On one helix of this target, a leucine sits among acidic residues, so a binder that reaches it has to satisfy oil and charge at once. The target is UPF0235 protein A2W00_00375, from an unclassified Candidatus Eisenbacteria bacterium, and the binder is a nanobody. Nothing was measured at the bench: the structures are computed, and each effect was called from a structure prediction model's own scoring of the interface.

Target sequence: MSARIAVRVHPGARRAGLQGWRDDGALRIAVAAPPEGGRANRALLELLSDVLGVRRSALTLVRGASARDKVVDVRGLEAAELRRRIAVALREQEGGASD

Starting nanobody: QVQLQESGGGLVQAGGSLRLSCAASGNIVSIMFMGWYRQAPGKEREFVASIFRGGLIDYADSVKGRFTISRDNAKNTVYLQMNSLKPEDTAVYYCAVSVRLAGRPYEYELYWGQGTQVTVSS

Computed backbone of the complex, before any changes:
């Protein structure tokens, strides 16, 4: 089983992290890697691996390799659990920032 | 706060070797990637080599077989061994690292070194 998540990526950011949901349901993500050579895509998937608590091999970029709007397939999670883990990560970022 | 200490640059004759190093220090919890970029006069900064956590290594085509990137995780240090140097390798070489600091879950920052000059004479 797998679930997909739409993301809007801001490459080359000085500070990476989750930036919240867009109105269209996509997750906004900044990545701290230069964009060329697929390095921003690789950084995105490594960040999502941390956020979702899954192995990097469970993540596949299935759309948007050259675009800021991307779709990532996540093997081994159902959609509800994927969303729950993102909600937890967003709250942890907020709590960590105030700490 | 992260500081990058680059070293190992200099002047060398064509065919020679240099080894660059870049040590990252600060309140670092995790390193996502470390890499090397270079910029020659009048040109844009270009990718040279990178190593991601998990050990995935990439090289620019122009340096494959001549340059080797490696990392010492205990010292948060990345190295670039540059062999068979050519005048075309002359550039300022920049270390780039993406790190997560304590107290910031899921947030990585990109830091650039100040650069080290490599000059290869013919």
């Amino acid at each position: 089983m797998s679930a997909r998540i739409a993301v809007r990526v801001h490459p080359g950011a000085r500070r990476a992290g989750l930036q919240g949901w867009r109105d269209d349901g996509a997750l906004r993500i900044a990545v701290a890697a230069p964009p060329e050579g697929g390095r921003a895509n690789r950084a995105l998937l490594e960040l999502l691996s941390d956020v979702l608590g899954v192995r990097r091999s469970a993540l596949t970029l299935v759309r948007g390799a050259s675009a800021r709007d991307k779709v990532v397939d996540v093997r081994g999670l159902e959609a509800a659990e994927l969303r729950r883990r993102i909600a937890v990560a967003l709250r942890e970022q907020e709590g960590g920032a105030s700490d | 706060q992260v500081q990058l200490q680059e070293s190992g640059g200099g002047l060398v004759q064509a065919g020679g070797s240099l080894r660059l190093s870049c040590a990252a220090s600060g309140n670092i919890v995790s390193i996502m990637f470390m890499g090397w970029y270079r910029q020659a006069p009048g040109k844009e900064r270009e990718f040279v080599a990178s190593i991601f956590r998990g050990g995935l290594i990439d090289y620019a085509d122009s340096v494959k077989g001549r340059f080797t990137i490696s990392r010492d995780n205990a010292k948060n240090t990345v190295y670039l061994q540059m062999n068979s140097l050519k005048p075309e390798d002359t550039a300022v070489y920049y270390c780039a690292v993406s790190v997560r600091l304590a107290g910031r879950p899921y947030e990585y920052e990109l830091y650039w070194g100040q650069g080290t000059q490599v000059t290869v004479s013919s």

Numbering runs sequentially along each chain, not by an antibody scheme. The leucine is the target's L47, with E46 and D50 beside it and the basic R39 and R42 nearby. In the starting model, the binder's R53 (CDR2) paired with E46 and D50, while Y108 (CDR3) lay on L47 and hydrogen-bonded to D50. CDR3 also ran along the target's R14, R15 and A16. Each mutant below was compared with the reference, meaning the best design so far.

## Mutant 1: L56Y, G103H, E107I

The binder's L56 (CDR2) lay against the target's R42. In CDR3, G103 made slight contact with G96 and A97, and E107 rested on Q93. With all three replacements, the mutant was a better predicted binder and became the reference. Y56 still covered R42, H103 had no lasting contact, and I107 touched both R15 and Q93. The wider nonpolar contact of I107 may have helped, but the three effects were not separated.

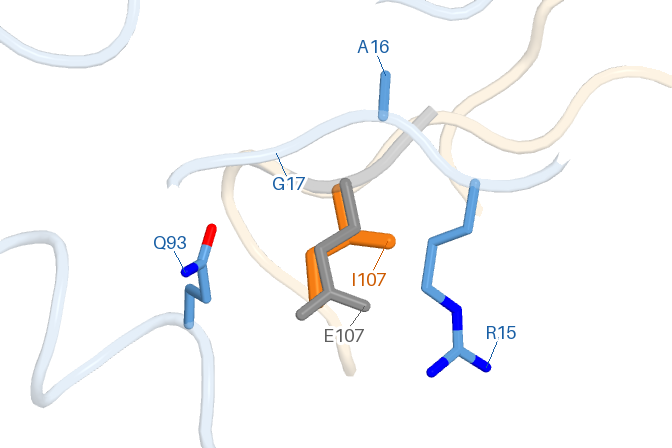
E107I in close-up, with the old side chain in gray, the new one in orange and target residues R15, A16, G17 and Q93 in blue. Only one of the repeated predictions is pictured each time, with dashes for its possible hydrogen bonds; the description keeps to bonds found in a majority of the models.

## Mutant 2: Y56I, L110N

In the reference, Y56 covered R42, and the backbone of L110 (CDR3) hydrogen-bonded with the backbone of the target's R14. Replacing both left the modelled interaction much weaker, and the reference stayed. The model found no placement it could trust, so no new contacts can be read. One plausible factor is that asparagine put a polar side chain where a nonpolar one had been.

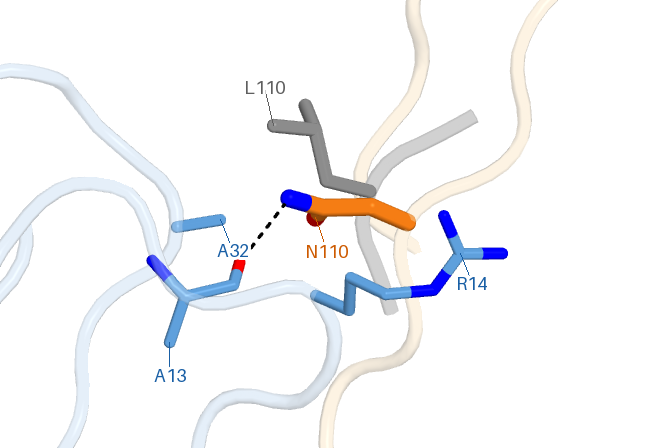
L110N in close-up, with target residues A13, R14 and A32.

## Mutant 3: R53L, Y108F

R53 carried the positive charge facing E46 and D50. Y108 lay on L47, hydrogen-bonded to D50, and shared a backbone hydrogen bond with A16. This mutant came out far behind in the prediction and was dropped. Its docking was too uncertain to interpret. Leucine cannot pair with acids, and phenylalanine lacks tyrosine's hydroxyl, so both replacements probably removed polar contacts; their shares are unknown.

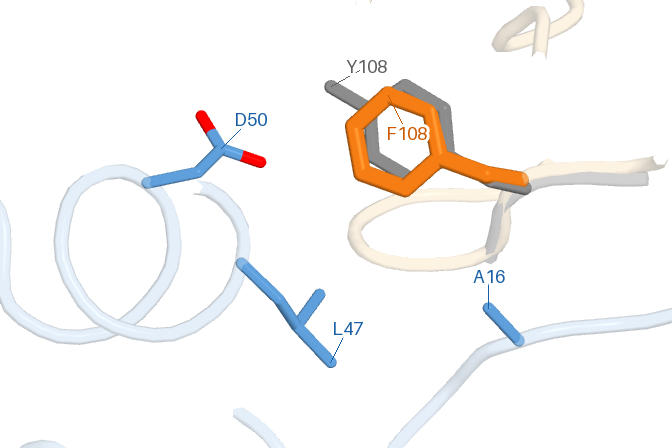
Y108F in close-up, with target residues A16, L47 and D50.

## Mutant 4: G54D

G54, in CDR2, had no lasting contact with the target. This single replacement came out ahead in the prediction and was carried forward. D54 formed a salt bridge with the target's R42, though it also lay against E46, which has the same charge. Attraction to R42 probably outweighed that repulsion. Elsewhere, L110 gained contact with A32, and Y37 lost its contact with P34.

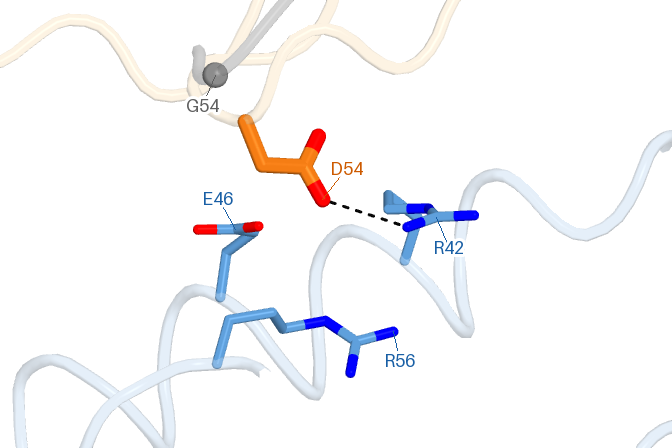
G54D in close-up, with target residues R42, E46 and R56.

## Mutant 5: S50L, L110E

S50, at the edge of CDR2, only grazed R39. L110 kept its backbone bond with R14 and its side chain touched R14 and A32. With both replaced, the mutant was a much poorer predicted binder, and the reference held. No reliable pose emerged. A charged glutamate beside A32 would be expected to fit less well than leucine, but S50L may have contributed too.

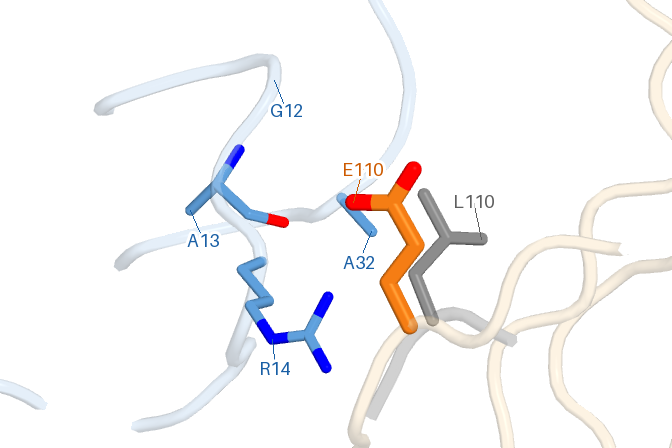
L110E in close-up, with target residues G12, A13, R14 and A32.

## Mutant 6: D58S, S98N

D58 (CDR2) formed a salt bridge with the target's R39 in the reference, and S98 (CDR3) lightly touched A32. Together, the replacements made the modelled interaction stronger, and both were kept. S58 still contacted R39 without the charge, and N98 touched A32 as lightly as before. The binder's R104 gained a salt bridge with D99, while L110 lost its contact with A32. Losing a salt bridge does not account for a gain, and the pair was not split.

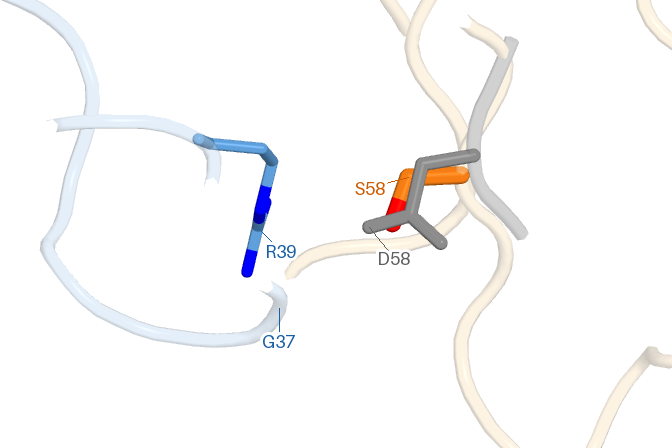
D58S in close-up, with target residues G37 and R39.

## Mutant 7: S58Y, Y108M, L110M

S58 rested on R39, Y108 held L47, D50 and the A16 backbone, and L110 held the R14 backbone. The triple mutant fell far behind in the prediction and was set aside. Y58 actually gained contacts, with G37, G38, R39 and R42, including a hydrogen bond to R42. M108 and M110 kept their backbone bonds, but M108 lost L47 and D50. Y56 also lost its hydrogen bond to the G37 backbone. Methionine has neither ring nor hydroxyl, which probably explains the losses at 108.

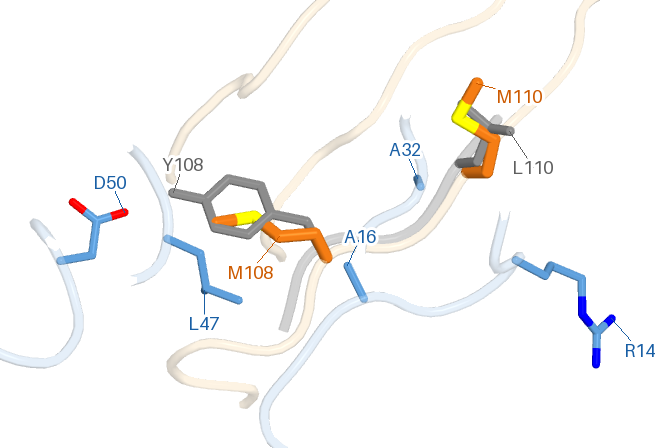
Y108M and L110M in close-up, with target residues R14, A16, A32, L47 and D50.

## Mutant 8: Y56R, Y108V, L110G

Y56 touched R42 and its side chain hydrogen-bonded to the G37 backbone; Y108 and L110 had the roles just described. The modelled interaction became much weaker with these three replacements, so the reference was unchanged. The binder was modelled in a different place: R56 lay against the target's R91, a like charge, V108 met R85 and V88, and the backbone of G110 bonded to E81. Stripping away so much side chain may have loosened the original fit, though no one replacement can be blamed.

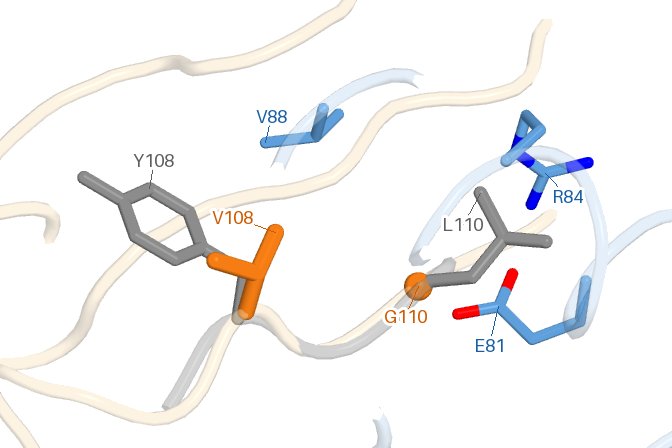
Y108V and L110G in close-up, with the old binder laid onto the new pose and target residues E81, R84 and V88.

## Mutant 9: H103Q, Y108K

H103 lightly touched G96 and D99, while Y108 kept its contacts with A16, L47 and D50. The result was a far poorer predicted binder, and neither replacement was kept. The model could not place it with confidence. Lysine might have been expected to suit acidic D50, but it lacks the aromatic ring that covered L47, a possible reason for the loss.

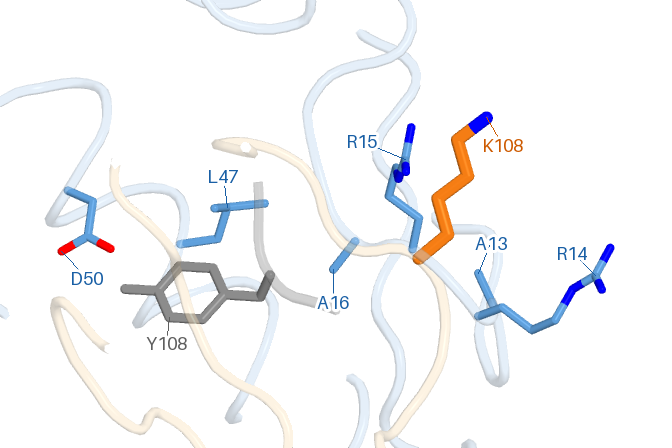
Y108K in close-up, with the mutant laid onto the earlier design's pose and target residues A13, R14, R15, A16, L47 and D50.

## Mutant 10: R104K, Y108H, E109R

R104 paired with D99 but also sat near R15, a like charge. E109 formed a salt bridge with R15, and Y108 was unchanged. Replacing all three put the mutant well behind in the prediction, and the reference stayed. Its pose was not dependable. E109R would set positive against positive at R15, so repulsion is a likely contributor, alongside the loss of tyrosine.

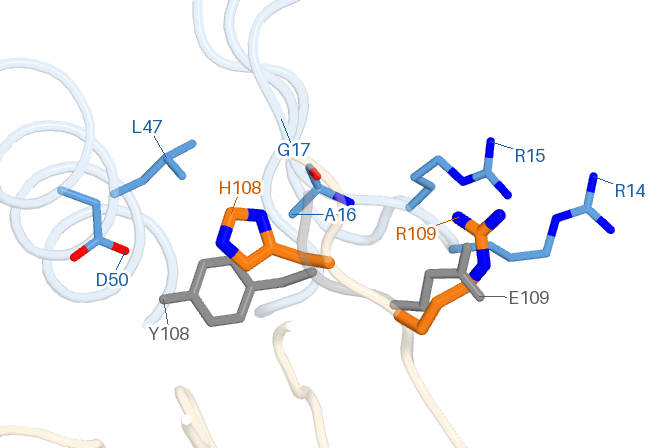
Y108H and E109R in close-up, with the mutant laid onto the earlier design's pose and target residues R14, R15, A16, G17, L47 and D50.

## Mutant 11: S30D, H103G

S30 (CDR1) had no lasting contact, and H103 only brushed G96 and D99. This pair was a better predicted binder and became the reference, returning position 103 to its starting glycine. D30 came near the target's D50, a like charge that should not help by itself, and G103 lightly touched G96 and A97. These contacts do not explain the gain.

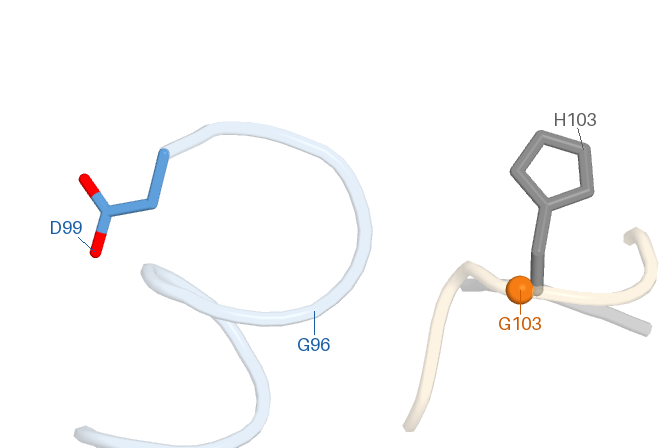
H103G in close-up, with target residues G96 and D99.

## Mutant 12: Y56F, Y108D

Y56 still covered R42 and bonded to the G37 backbone, and Y108 still held A16, L47 and D50. The modelled interaction weakened greatly, and both replacements were rejected. F56 kept R42 but lost the hydrogen bond. D108 kept only the backbone bond with A16, and M32 (CDR1) came away from E46 and L47. An aspartate facing D50 probably brought repulsion in place of a hydrogen bond.

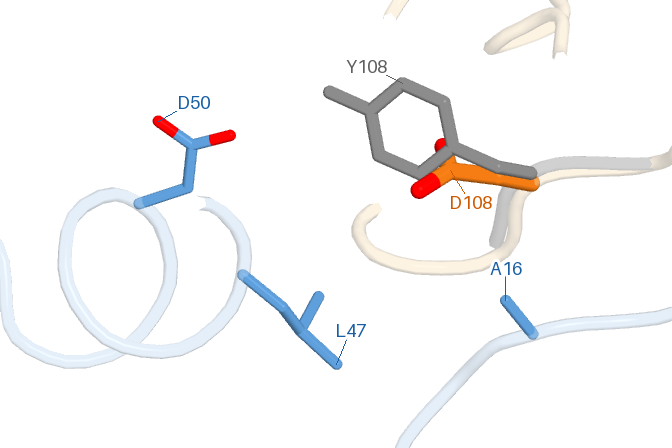
Y108D in close-up, with target residues A16, L47 and D50.

## Mutant 13: N98G

N98 made only light contact with A32. Replaced alone, it left the mutant far behind in the prediction, and N98 was retained. G98 had no lasting contact, while M32 gained one with A43. So large a drop is more than the contacts explain; glycine's extra flexibility in CDR3 is one possibility.

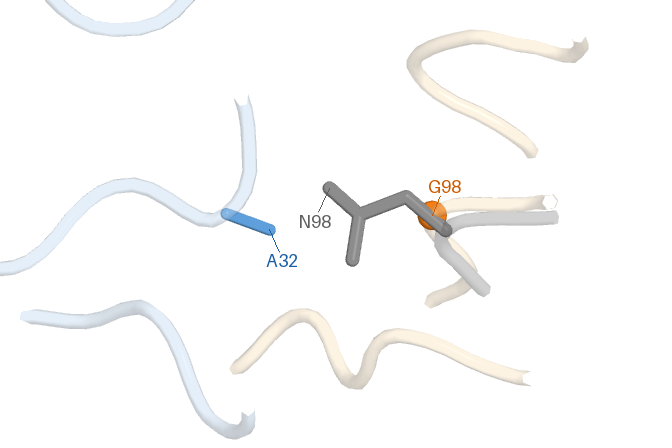
N98G in close-up, with target residue A32.

## Mutant 14: F33Y, Y108F

F33 (CDR1) lay against A32 and A33, and Y108 kept its usual contacts. The mutant was a poorer predicted binder, by a plain margin, and was not adopted. Y33 kept both alanines and added a hydrogen bond to the A32 backbone. F108 kept L47 and the A16 backbone bond but lost D50. The missing hydroxyl at 108 probably mattered, though F33Y was not tested apart from it.

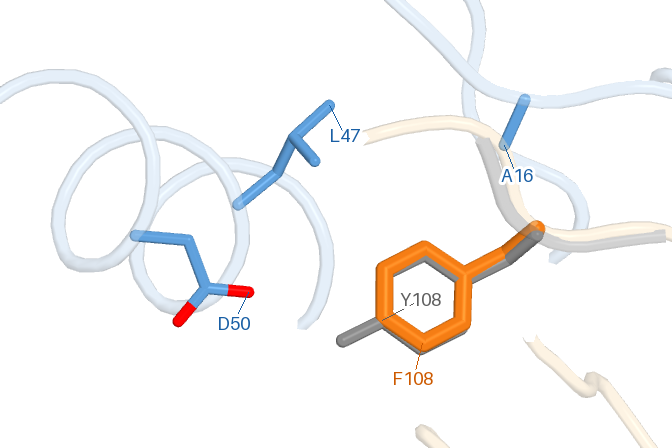
Y108F in close-up, with target residues A16, L47 and D50.

## Mutant 15: I107T, L110N

I107 touched R15 and Q93, and L110 held R14 through its backbone and side chain. With both replaced, the modelled interaction was plainly weaker, and the reference stood. T107 kept R15 but lost Q93. N110 lost the backbone bond and only skimmed A13, R14 and A32. Threonine's smaller nonpolar surface may explain part of this.

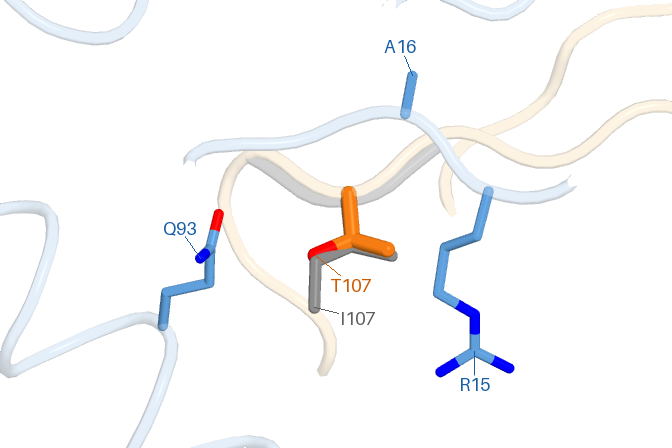
I107T in close-up, with target residues R15, A16 and Q93.

## Mutant 16: M32V, E109Q

M32 lay on E46 and L47, and E109 lay against R15. This pair came out a long way behind in the prediction, so neither was carried forward. With no trustworthy pose, the contacts cannot be compared. Glutamine lacks the negative charge that suits R15, and valine is shorter than methionine; either could have contributed.

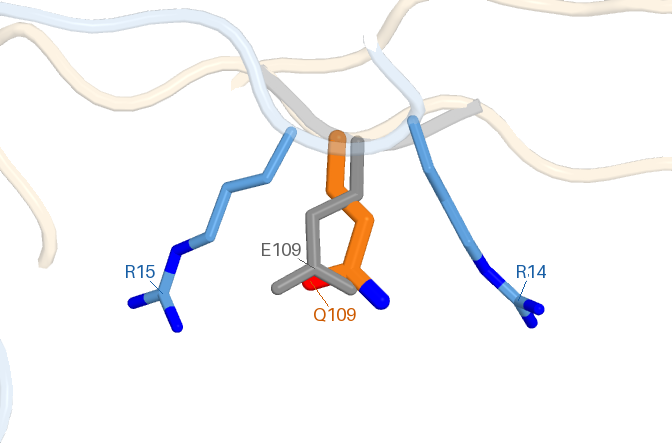
E109Q in close-up, with target residues R14 and R15.

## Mutant 17: S58R, L110D

S58 lightly touched R39, and L110 still held R14. The double replacement made a much poorer predicted binder, leaving the reference as it was. The model again settled on no clear position. R58 would place a second positive charge near R39, a likely source of repulsion, but L110D changed at the same time.

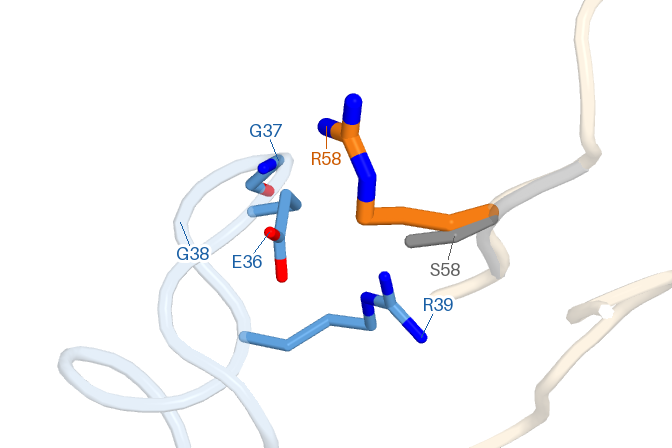
S58R in close-up, with the mutant laid onto the earlier design's pose and target residues E36, G37, G38 and R39.

## What this target wants from a binder

The best design was therefore the reference set by S30D with H103G. It differs from the start by S30D, L56Y, G54D, D58S, S98N and E107I, and is a far better predicted binder.

Final nanobody: QVQLQESGGGLVQAGGSLRLSCAASGNIVDIMFMGWYRQAPGKEREFVASIFRDGYISYADSVKGRFTISRDNAKNTVYLQMNSLKPEDTAVYYCAVNVRLAGRPYIYELYWGQGTQVTVSS

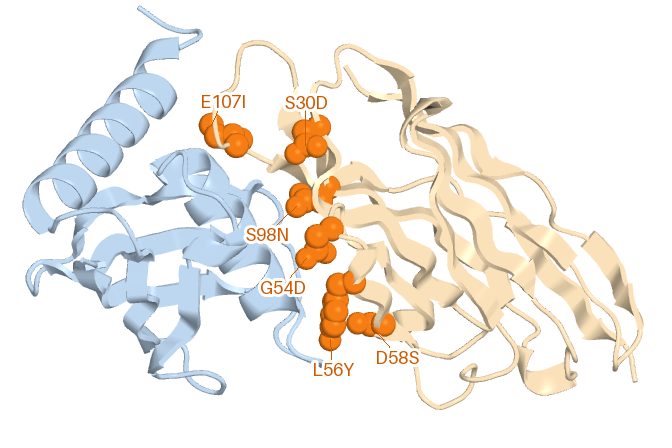
The whole final complex, with the target in pale blue, the binder in pale orange and the side chains that differ from the start as orange spheres.

The predictions favor a tyrosine at 108, whose ring covers L47 and whose hydroxyl suits D50. Every replacement tried there lost, though always alongside others. Leucine at 110 has similar support: polar, charged, smaller and even methionine replacements all belonged to losing mutants.

Charge should answer charge. R53 faces E46 and D50, E109 faces R15, and D54 faces R42; only D54 was tested alone, and it helped. Tyrosine at 56 suits R42 and the G37 backbone, and isoleucine at 107 suits R15 and Q93, again with shared evidence. At 58, a small serine was favored over aspartate, tyrosine and arginine, but never in isolation. Asparagine at 98 clearly beat glycine, for reasons the contacts do not show.

F52, on R39, R42 and A43, and Y106, on D50, V51, A89 and E92, also carry the modelled interface, but were never varied. What to avoid, on this evidence, is a positive charge near R15 or R39, an acid at 108, and trading away the tyrosine or leucine of CDR3.